# A minibinder against Synechococcus N-(5'-phosphoribosyl)anthranilate isomerase

The surface covered on the target, N-(5'-phosphoribosyl)anthranilate isomerase from Synechococcus, consisted mostly of loops, with a few helical residues alongside. The 66-residue binder met it with an N-terminal loop and two helices.

Target sequence: MAAMKLKICGLTSPAQAAAVAEMGVDALGVIAATNSARFLPAAKRLELWGAVATANPSVLRVLVLVNPSNDQLDELRPEAGHQCLQLHGDESVERCAELQNELKIPIWKALRLRSSADLNQIGAYANVVEKILLEPHVPDQYGGTGHSLPLNWLAGFKPPCPWWLAGGMGASNVENALKDLEGIGLKPYGIDASSSVENFPGIKNIEKIKILLDIIKKLA

Starting binder: MSARDRDFSHFSADQLERLIKEAERILAELRREGNPRHDETIAELEEVIELLKEEYERAKRREARQ

Folding the sequences together gives this model.
Amino acid sequence: MAAMKLKICGLTSPAQAAAVAEMGVDALGVIAATNSARFLPAAKRLELWGAVATANPSVLRVLVLVNPSNDQLDELRPEAGHQCLQLHGDESVERCAELQNELKIPIWKALRLRSSADLNQIGAYANVVEKILLEPHVPDQYGGTGHSLPLNWLAGFKPPCPWWLAGGMGASNVENALKDLEGIGLKPYGIDASSSVENFPGIKNIEKIKILLDIIKKLA
Amino acid sequence: MSARDRDFSHFSADQLERLIKEAERILAELRREGNPRHDETIAELEEVIELLKEEYERAKRREARQ
Repeated sequence: MAAMKLKICGLTSPAQAAAVAEMGVDALGVIAATNSARFLPAAKRLELWGAVATANPSVLRVLVLVNPSNDQLDELRPEAGHQCLQLHGDESVERCAELQNELKIPIWKALRLRSSADLNQIGAYANVVEKILLEPHVPDQYGGTGHSLPLNWLAGFKPPCPWWLAGGMGASNVENALKDLEGIGLKPYGIDASSSVENFPGIKNIEKIKILLDIIKKLA
Repeated sequence: MSARDRDFSHFSADQLERLIKEAERILAELRREGNPRHDETIAELEEVIELLKEEYERAKRREARQ
């Protein structure tokens, strides 16, 4: 049985990123969207990724973007230190394929669900992307204030590829969420956490991350 | 140098004001707890608040010219 994975997103500090990598999380995210409070400029990413790789080379380094333009291609290349792109905007299947072909690294697609009907489009992405990430649509902000994905929307969902559960996930709700998913025959590839494990956007709380990781490892 | 690596230059004055208020509220809570464990986080929040305030003043000037 494959172990449940943990991704921590929105790192901005090389020291914190290295500390989290050393704990043994499975993936770390850096956000390249300028409208995010967790945004890290391109010039600062290589140092962060170097600290992660030195601390634990097994941790996957994920760059998170929203609707990237071709003007950004140089900063999206793996020479910048990341190993995977997570596309969090309105990117079409064709755009995902374009970026995968140009950059030659895994592409993940995040889908922000407004209803169960939004699941219908996932099958087409699975032919191109390596993994998907599911979270609730919240008009005002990433993940919303205390809201998680209504898991009953996933009843009958047959994942065409590995998937991450995201949106407000942390120590207070992850066990119940996984129990509810088990009740409808689903198990995510892993859990993605950002706001629930930080003191302030981009300033992580190391102790909250340790607690969440311990819970995730126990459920494996 | 850690907090100074952040870039908030794309935010509006209103967005920056909200971030400052959030950061100041969190800082006050951590100081009230008085736990030395928080010293590094407090220092980082103080630096982020300073950066946000500098950017807020720039954003206000930029928006006033429009």

Every structure and binding outcome here came from computation, with nothing measured experimentally. Each trial mutated the parent sequence, meaning the best binder up to that point.

## The binder helices and the target's C-terminal region

Trial 1 made R37->K in binder helix 2 and was predicted to be neutral. The arginine had no steady target contact, whereas the lysine formed a salt bridge with target E207. Exposed ion pairs compete with water, which may explain why this one brought no clear gain. The mutation was not kept.

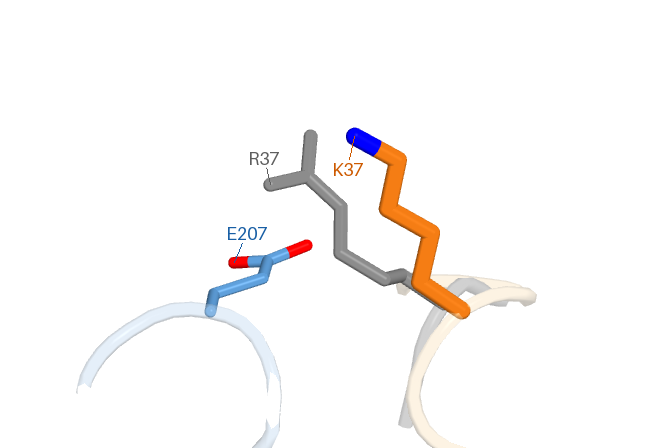
Binder R37->K beside target E207, with the old side chain in gray, the new one in orange and target residues in blue. In every panel, a dashed line is a polar contact in that particular model; some don't hold up in repeat predictions, and the text doesn't count them.

In trial 2, E22->K and E33->A in helix 1 left predicted affinity about the same. Binder E22 had rested against target F200, and the longer lysine reached target P201 as well. Position 33 made no steady contact in either form. The parent sequence stayed as it was.

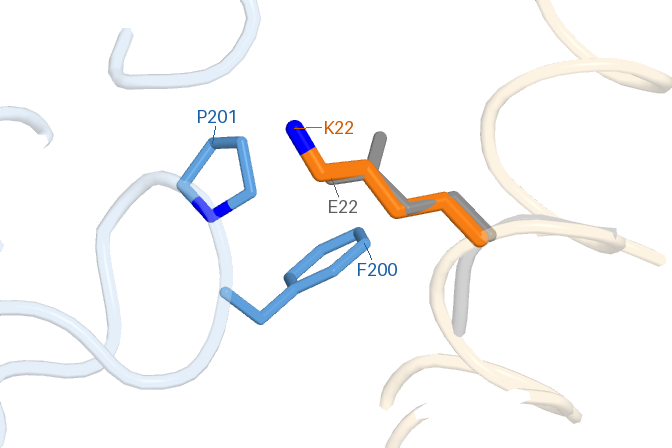
Binder E22->K with target F200 and P201.

## The N-terminal loop and the residues around target F200

Trial 3 combined M1->V, D5->S, F8->Y and V48->L, a set expected to reduce affinity greatly. In the binder loop, S5 still touched target K44 but could not form the aspartate's salt bridge. Y8 gained packing and a backbone hydrogen bond at target A37, L48 in helix 2 stayed on target F200, and position 1 had no steady contact. The lost charge pair was a plausible cause, though a poorer fit of the larger leucine could not be excluded.

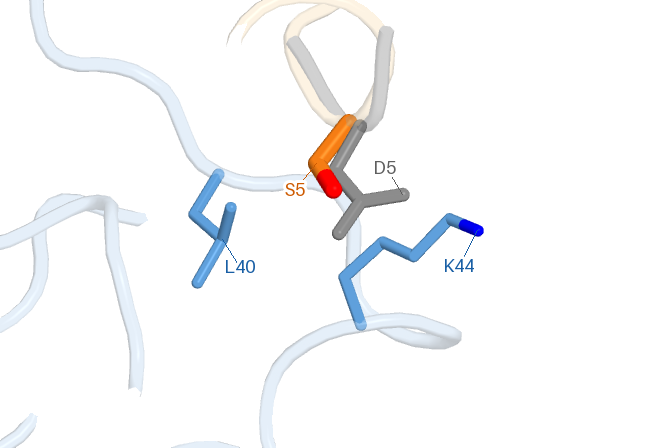
Binder D5->S with target L40 and K44.

Trial 4 brought together S12->D, D14->A, R18->K and E22->K, and was predicted to be beneficial. Only K22 steadily contacted the target, again spanning F200 and P201, while elsewhere binder M1 came to lie on target P14. E22->K had been part of a neutral pair in trial 2, so its contacts alone did not explain the gain. Aspartate just before helix 1 and alanine within it may have stabilized that helix. All four mutations entered the parent sequence.

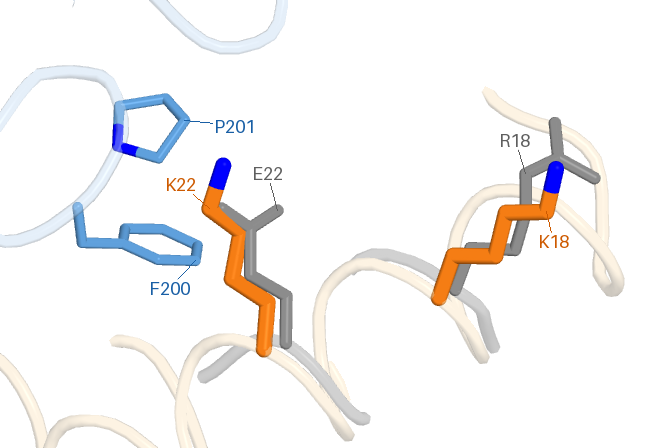
Binder E22->K and R18->K with target F200 and P201.

F8->Y alone, in trial 5, was expected to reduce affinity. This loop residue went from grazing target A37 to grazing target F200 and I203, and the binder shifted. Binder R6 and H10 picked up contacts, but D5 lost its packing and salt bridge with target K44, and M1 left target P14. The added hydroxyl apparently favored a less useful placement, and F8 was retained.

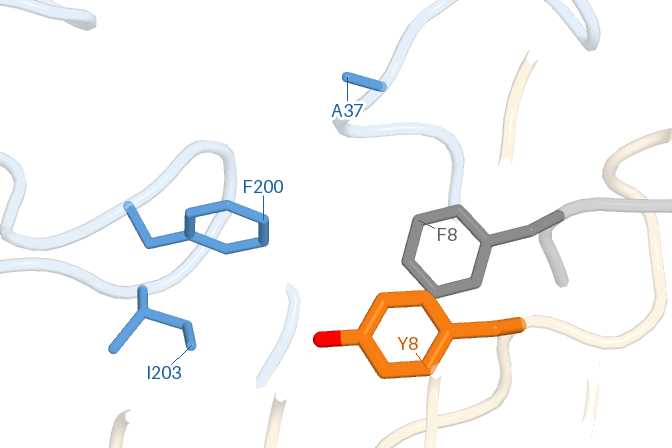
Binder F8->Y with target A37, F200 and I203.

Trial 6 paired D5->K with V48->S and was predicted to be strongly deleterious. Reversing the charge at position 5 removed the salt bridge to target K44 and left no steady contact. Serine gave up the valine's hydrophobic contact with target F200 and only brushed target I203. Either loss could have been responsible.

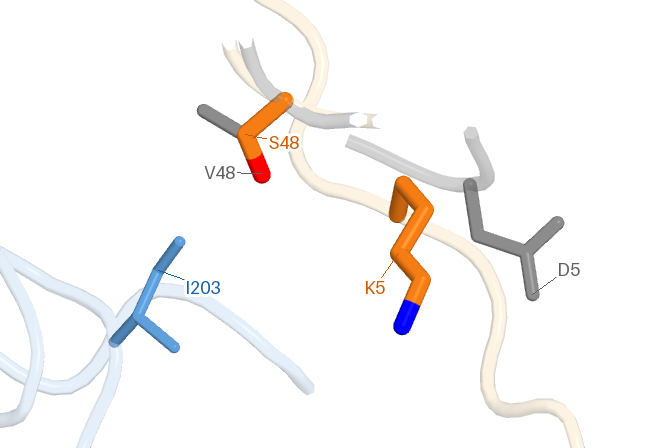
Binder D5->K and V48->S near target I203, with the old binder laid onto the new pose.

A large drop in affinity was expected from trial 7, which introduced D5->N, D7->E, F11->K and I26->S. The variant could not be placed reliably on the target. In the parent sequence, D5 paired with target K44, D7 lay against target F39 and P41, F11 covered target N35, S36 and A37, and I26 met target N199 and F200. Removing a charge and two hydrophobic side chains may have disturbed too much at once, but no single mutation could be blamed.

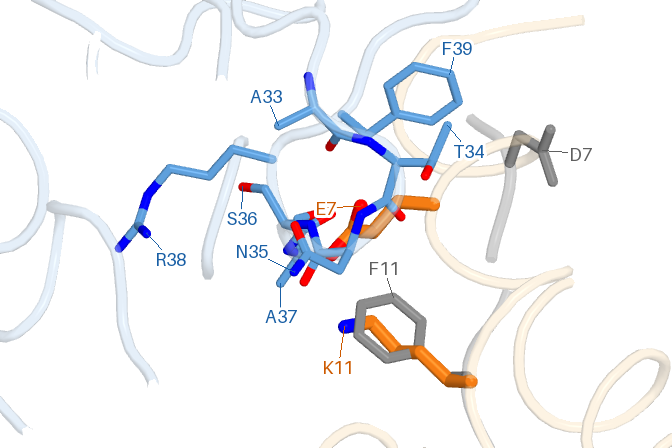
Binder D7->E and F11->K along target A33 to F39, with the variant laid onto the earlier design's pose.

Trial 8, F11->Y with K22->R, was predicted to be highly deleterious. Although both changes were chemically conservative, no dependable binding mode emerged. There may have been little room for a hydroxyl against target N35 to A37, or for a broad guanidinium group beside target F200 and P201. The contacts did not settle the question.

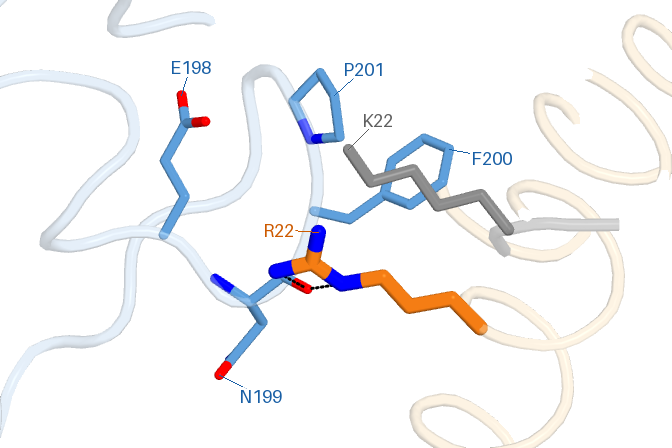
Binder K22->R with target E198, N199, F200 and P201.

In trial 9, A23->T and V48->T were expected to reduce affinity sharply. Both original residues had touched target F200, one from each helix, and the variant's position became uncertain. Threonine added bulk at position 23 and a hydroxyl at both sites, which probably suited the aromatic ring poorly. The parent sequence remained that of trial 4.

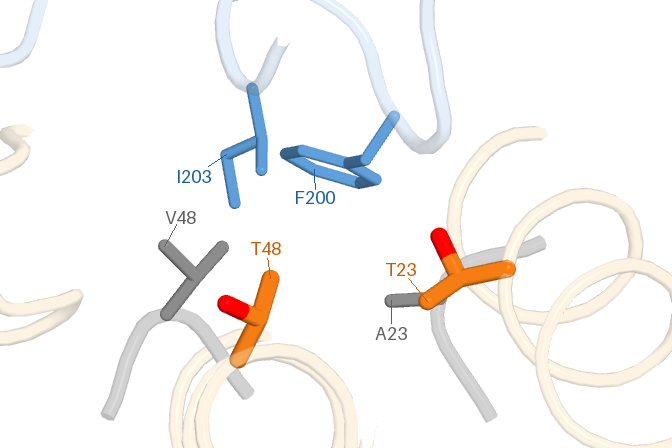
Binder A23->T and V48->T with target F200 and I203.

## Helix 1 beside target N199

Trial 10 made I26->K, which was expected to enhance affinity. The lysine kept the contact with target N199, lost the one with F200 and came near the like-charged target K208. Binder M1 also left target P14. These contacts did not explain the improvement, but they suggested that position 26 did not need a branched hydrophobic residue. K26 was carried forward.

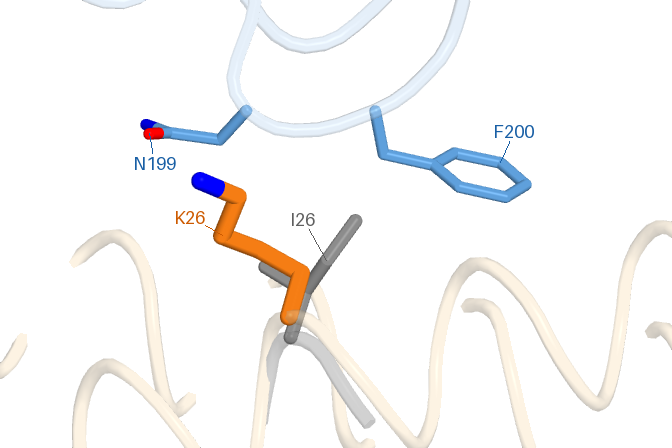
Binder I26->K with target N199 and F200.

The mutations of trial 11, S2->A, R6->I, K22->E and K26->A, were predicted to be severely deleterious. No reliable complex was obtained. Binder S2 had touched target S13, while K22 and K26 lay along target N199 to P201. Binder R6 had rested on target T12 and hydrogen-bonded to the backbone of target A37 and P201, bridging separate loops. An isoleucine side chain cannot make those bonds, so R6->I was a reasonable suspect, though it was not isolated.

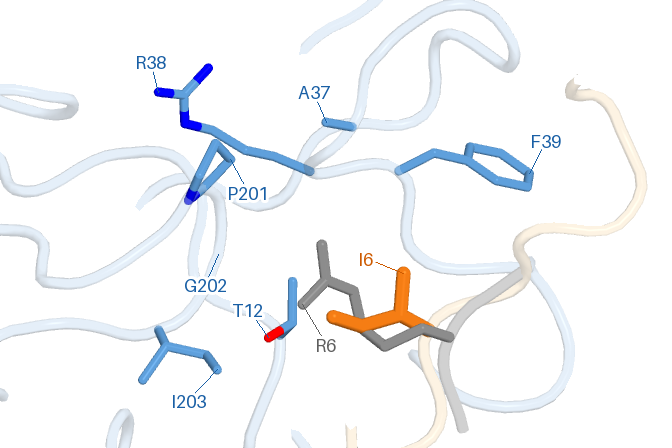
Binder R6->I among target T12, A37 to F39 and P201 to I203.

For trial 12, A3->G with K26->A, the predicted effect was beneficial. Position 3 had no steady contact before or after, and A26 only skimmed target N199 and F200. Binder L30 took over from T41 in touching target N199, binder E44 traded packing on target I203 for a hydrogen bond to target S13, and binder L19 lost a contact with target A37. Relief of repulsion from target K208 may have helped, as may a more flexible loop. Both mutations joined the parent sequence, which made K26->A an unlikely sole cause of the drop in trial 11.

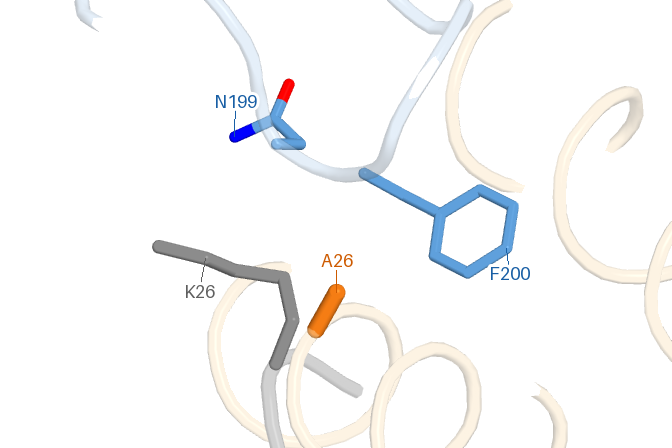
Binder K26->A with target N199 and F200.

## Helix 2 against target F200 and I203

Trial 13 tested E44->Q and was predicted to be neutral. The hydrogen bond to target S13 gave way to packing against target I203, apparently an even exchange. The negative charge seemed dispensable, but the parent sequence kept E44.

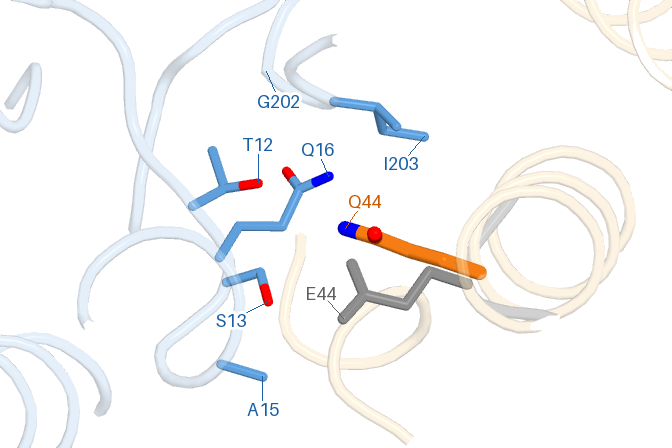
Binder E44->Q with target S13, Q16, I203 and neighboring residues.

L45->N, in trial 14, was expected to reduce affinity greatly. The leucine had sat against target F200, and with asparagine the binder could no longer be confidently positioned. This single mutation gave the clearest sign that the ring favored nonpolar company, although asparagine may also have destabilized the helix.

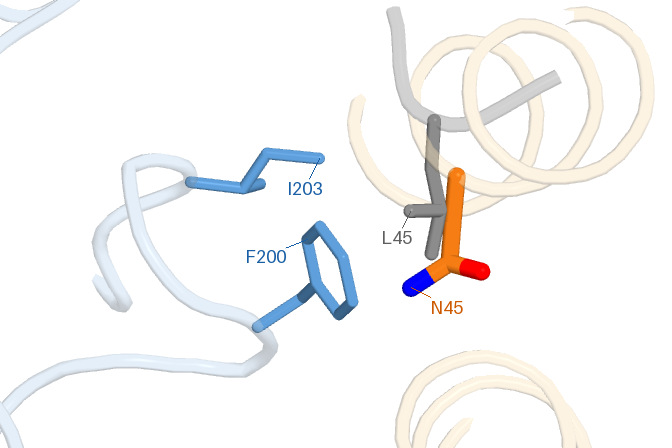
Binder L45->N with target F200 and I203.

## The binder loop between target T12, A37 and P201

Trial 15 combined R6->V with R65->A and was predicted to be strongly deleterious. Valine still touched target T12 but lost the hydrogen bonds to it and to the backbone of target A37 and P201. Binder D7 also came away from target P41. Since position 65 had no steady target contact, losing R6 was the likelier cause.

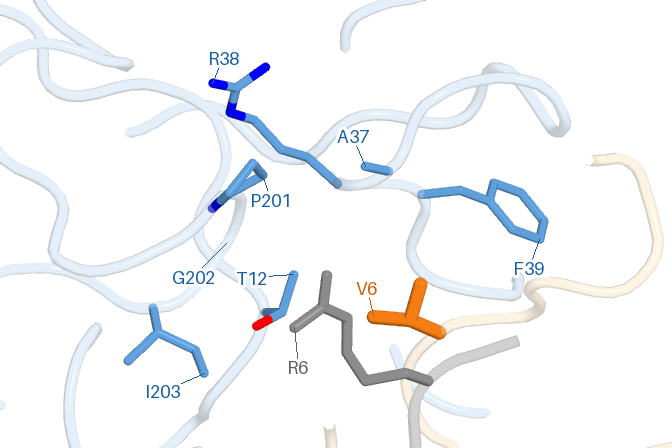
Binder R6->V with target T12, A37, P201 and neighboring residues.

Much lower affinity was expected for trial 16, R6->F with R37->K. Phenylalanine leaned on target I203 and made none of the arginine's hydrogen bonds, while binder D5 and D7 lost their packing on target K44 and F39, respectively. Position 37 only grazed target E207 either way, and R37->K had been neutral in trial 1. This pointed to position 6, where bulk apparently could not replace hydrogen bonding.

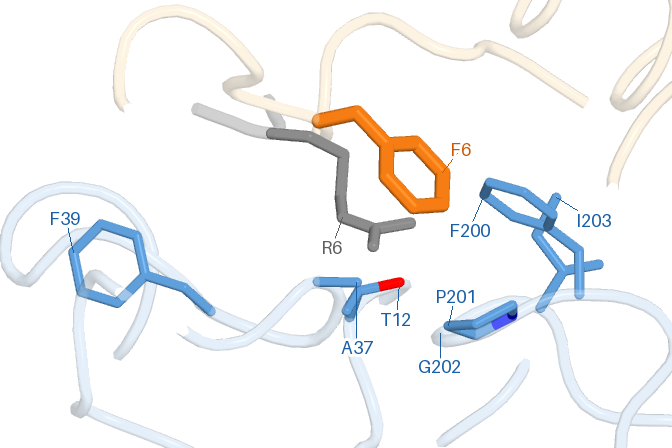
Binder R6->F with target T12, A37, F39 and F200 to I203.

## The whole interface

The best design came from trial 12 and was predicted to bind far better than the start. It carried A3->G, S12->D, D14->A, R18->K, E22->K and I26->A, and its interface was modelled with confidence.

Final binder: MSGRDRDFSHFDAAQLEKLIKKAERALAELRREGNPRHDETIAELEEVIELLKEEYERAKRREARQ

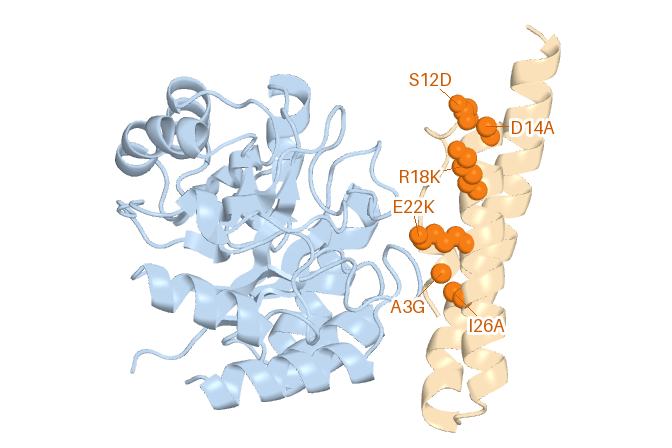
The final complex, with the target in pale blue, the binder in pale orange and side chains that differ from the start as orange spheres.

The predictions favored a nonpolar seat for target F200, built from binder L19, A23, L45 and V48, with K22 lying across target F200 and P201. In the binder loop, they favored arginine at position 6 for hydrogen bonds to target T12, A37 and P201, and aspartate at position 5 opposite target K44. Binder D7, H10 and F11 covered the target loop from T34 to P41, though their individual importance was not established. Alanine suited position 26, and positions 37 and 44 accepted conservative changes.

The predictions argued against polar residues at binder position 45 and tyrosine at position 8. On the evidence of combined mutations, they also disfavored hydroxyl-bearing residues at positions 23 and 48, hydrophobic replacements for R6 and loss of the negative charge at position 5.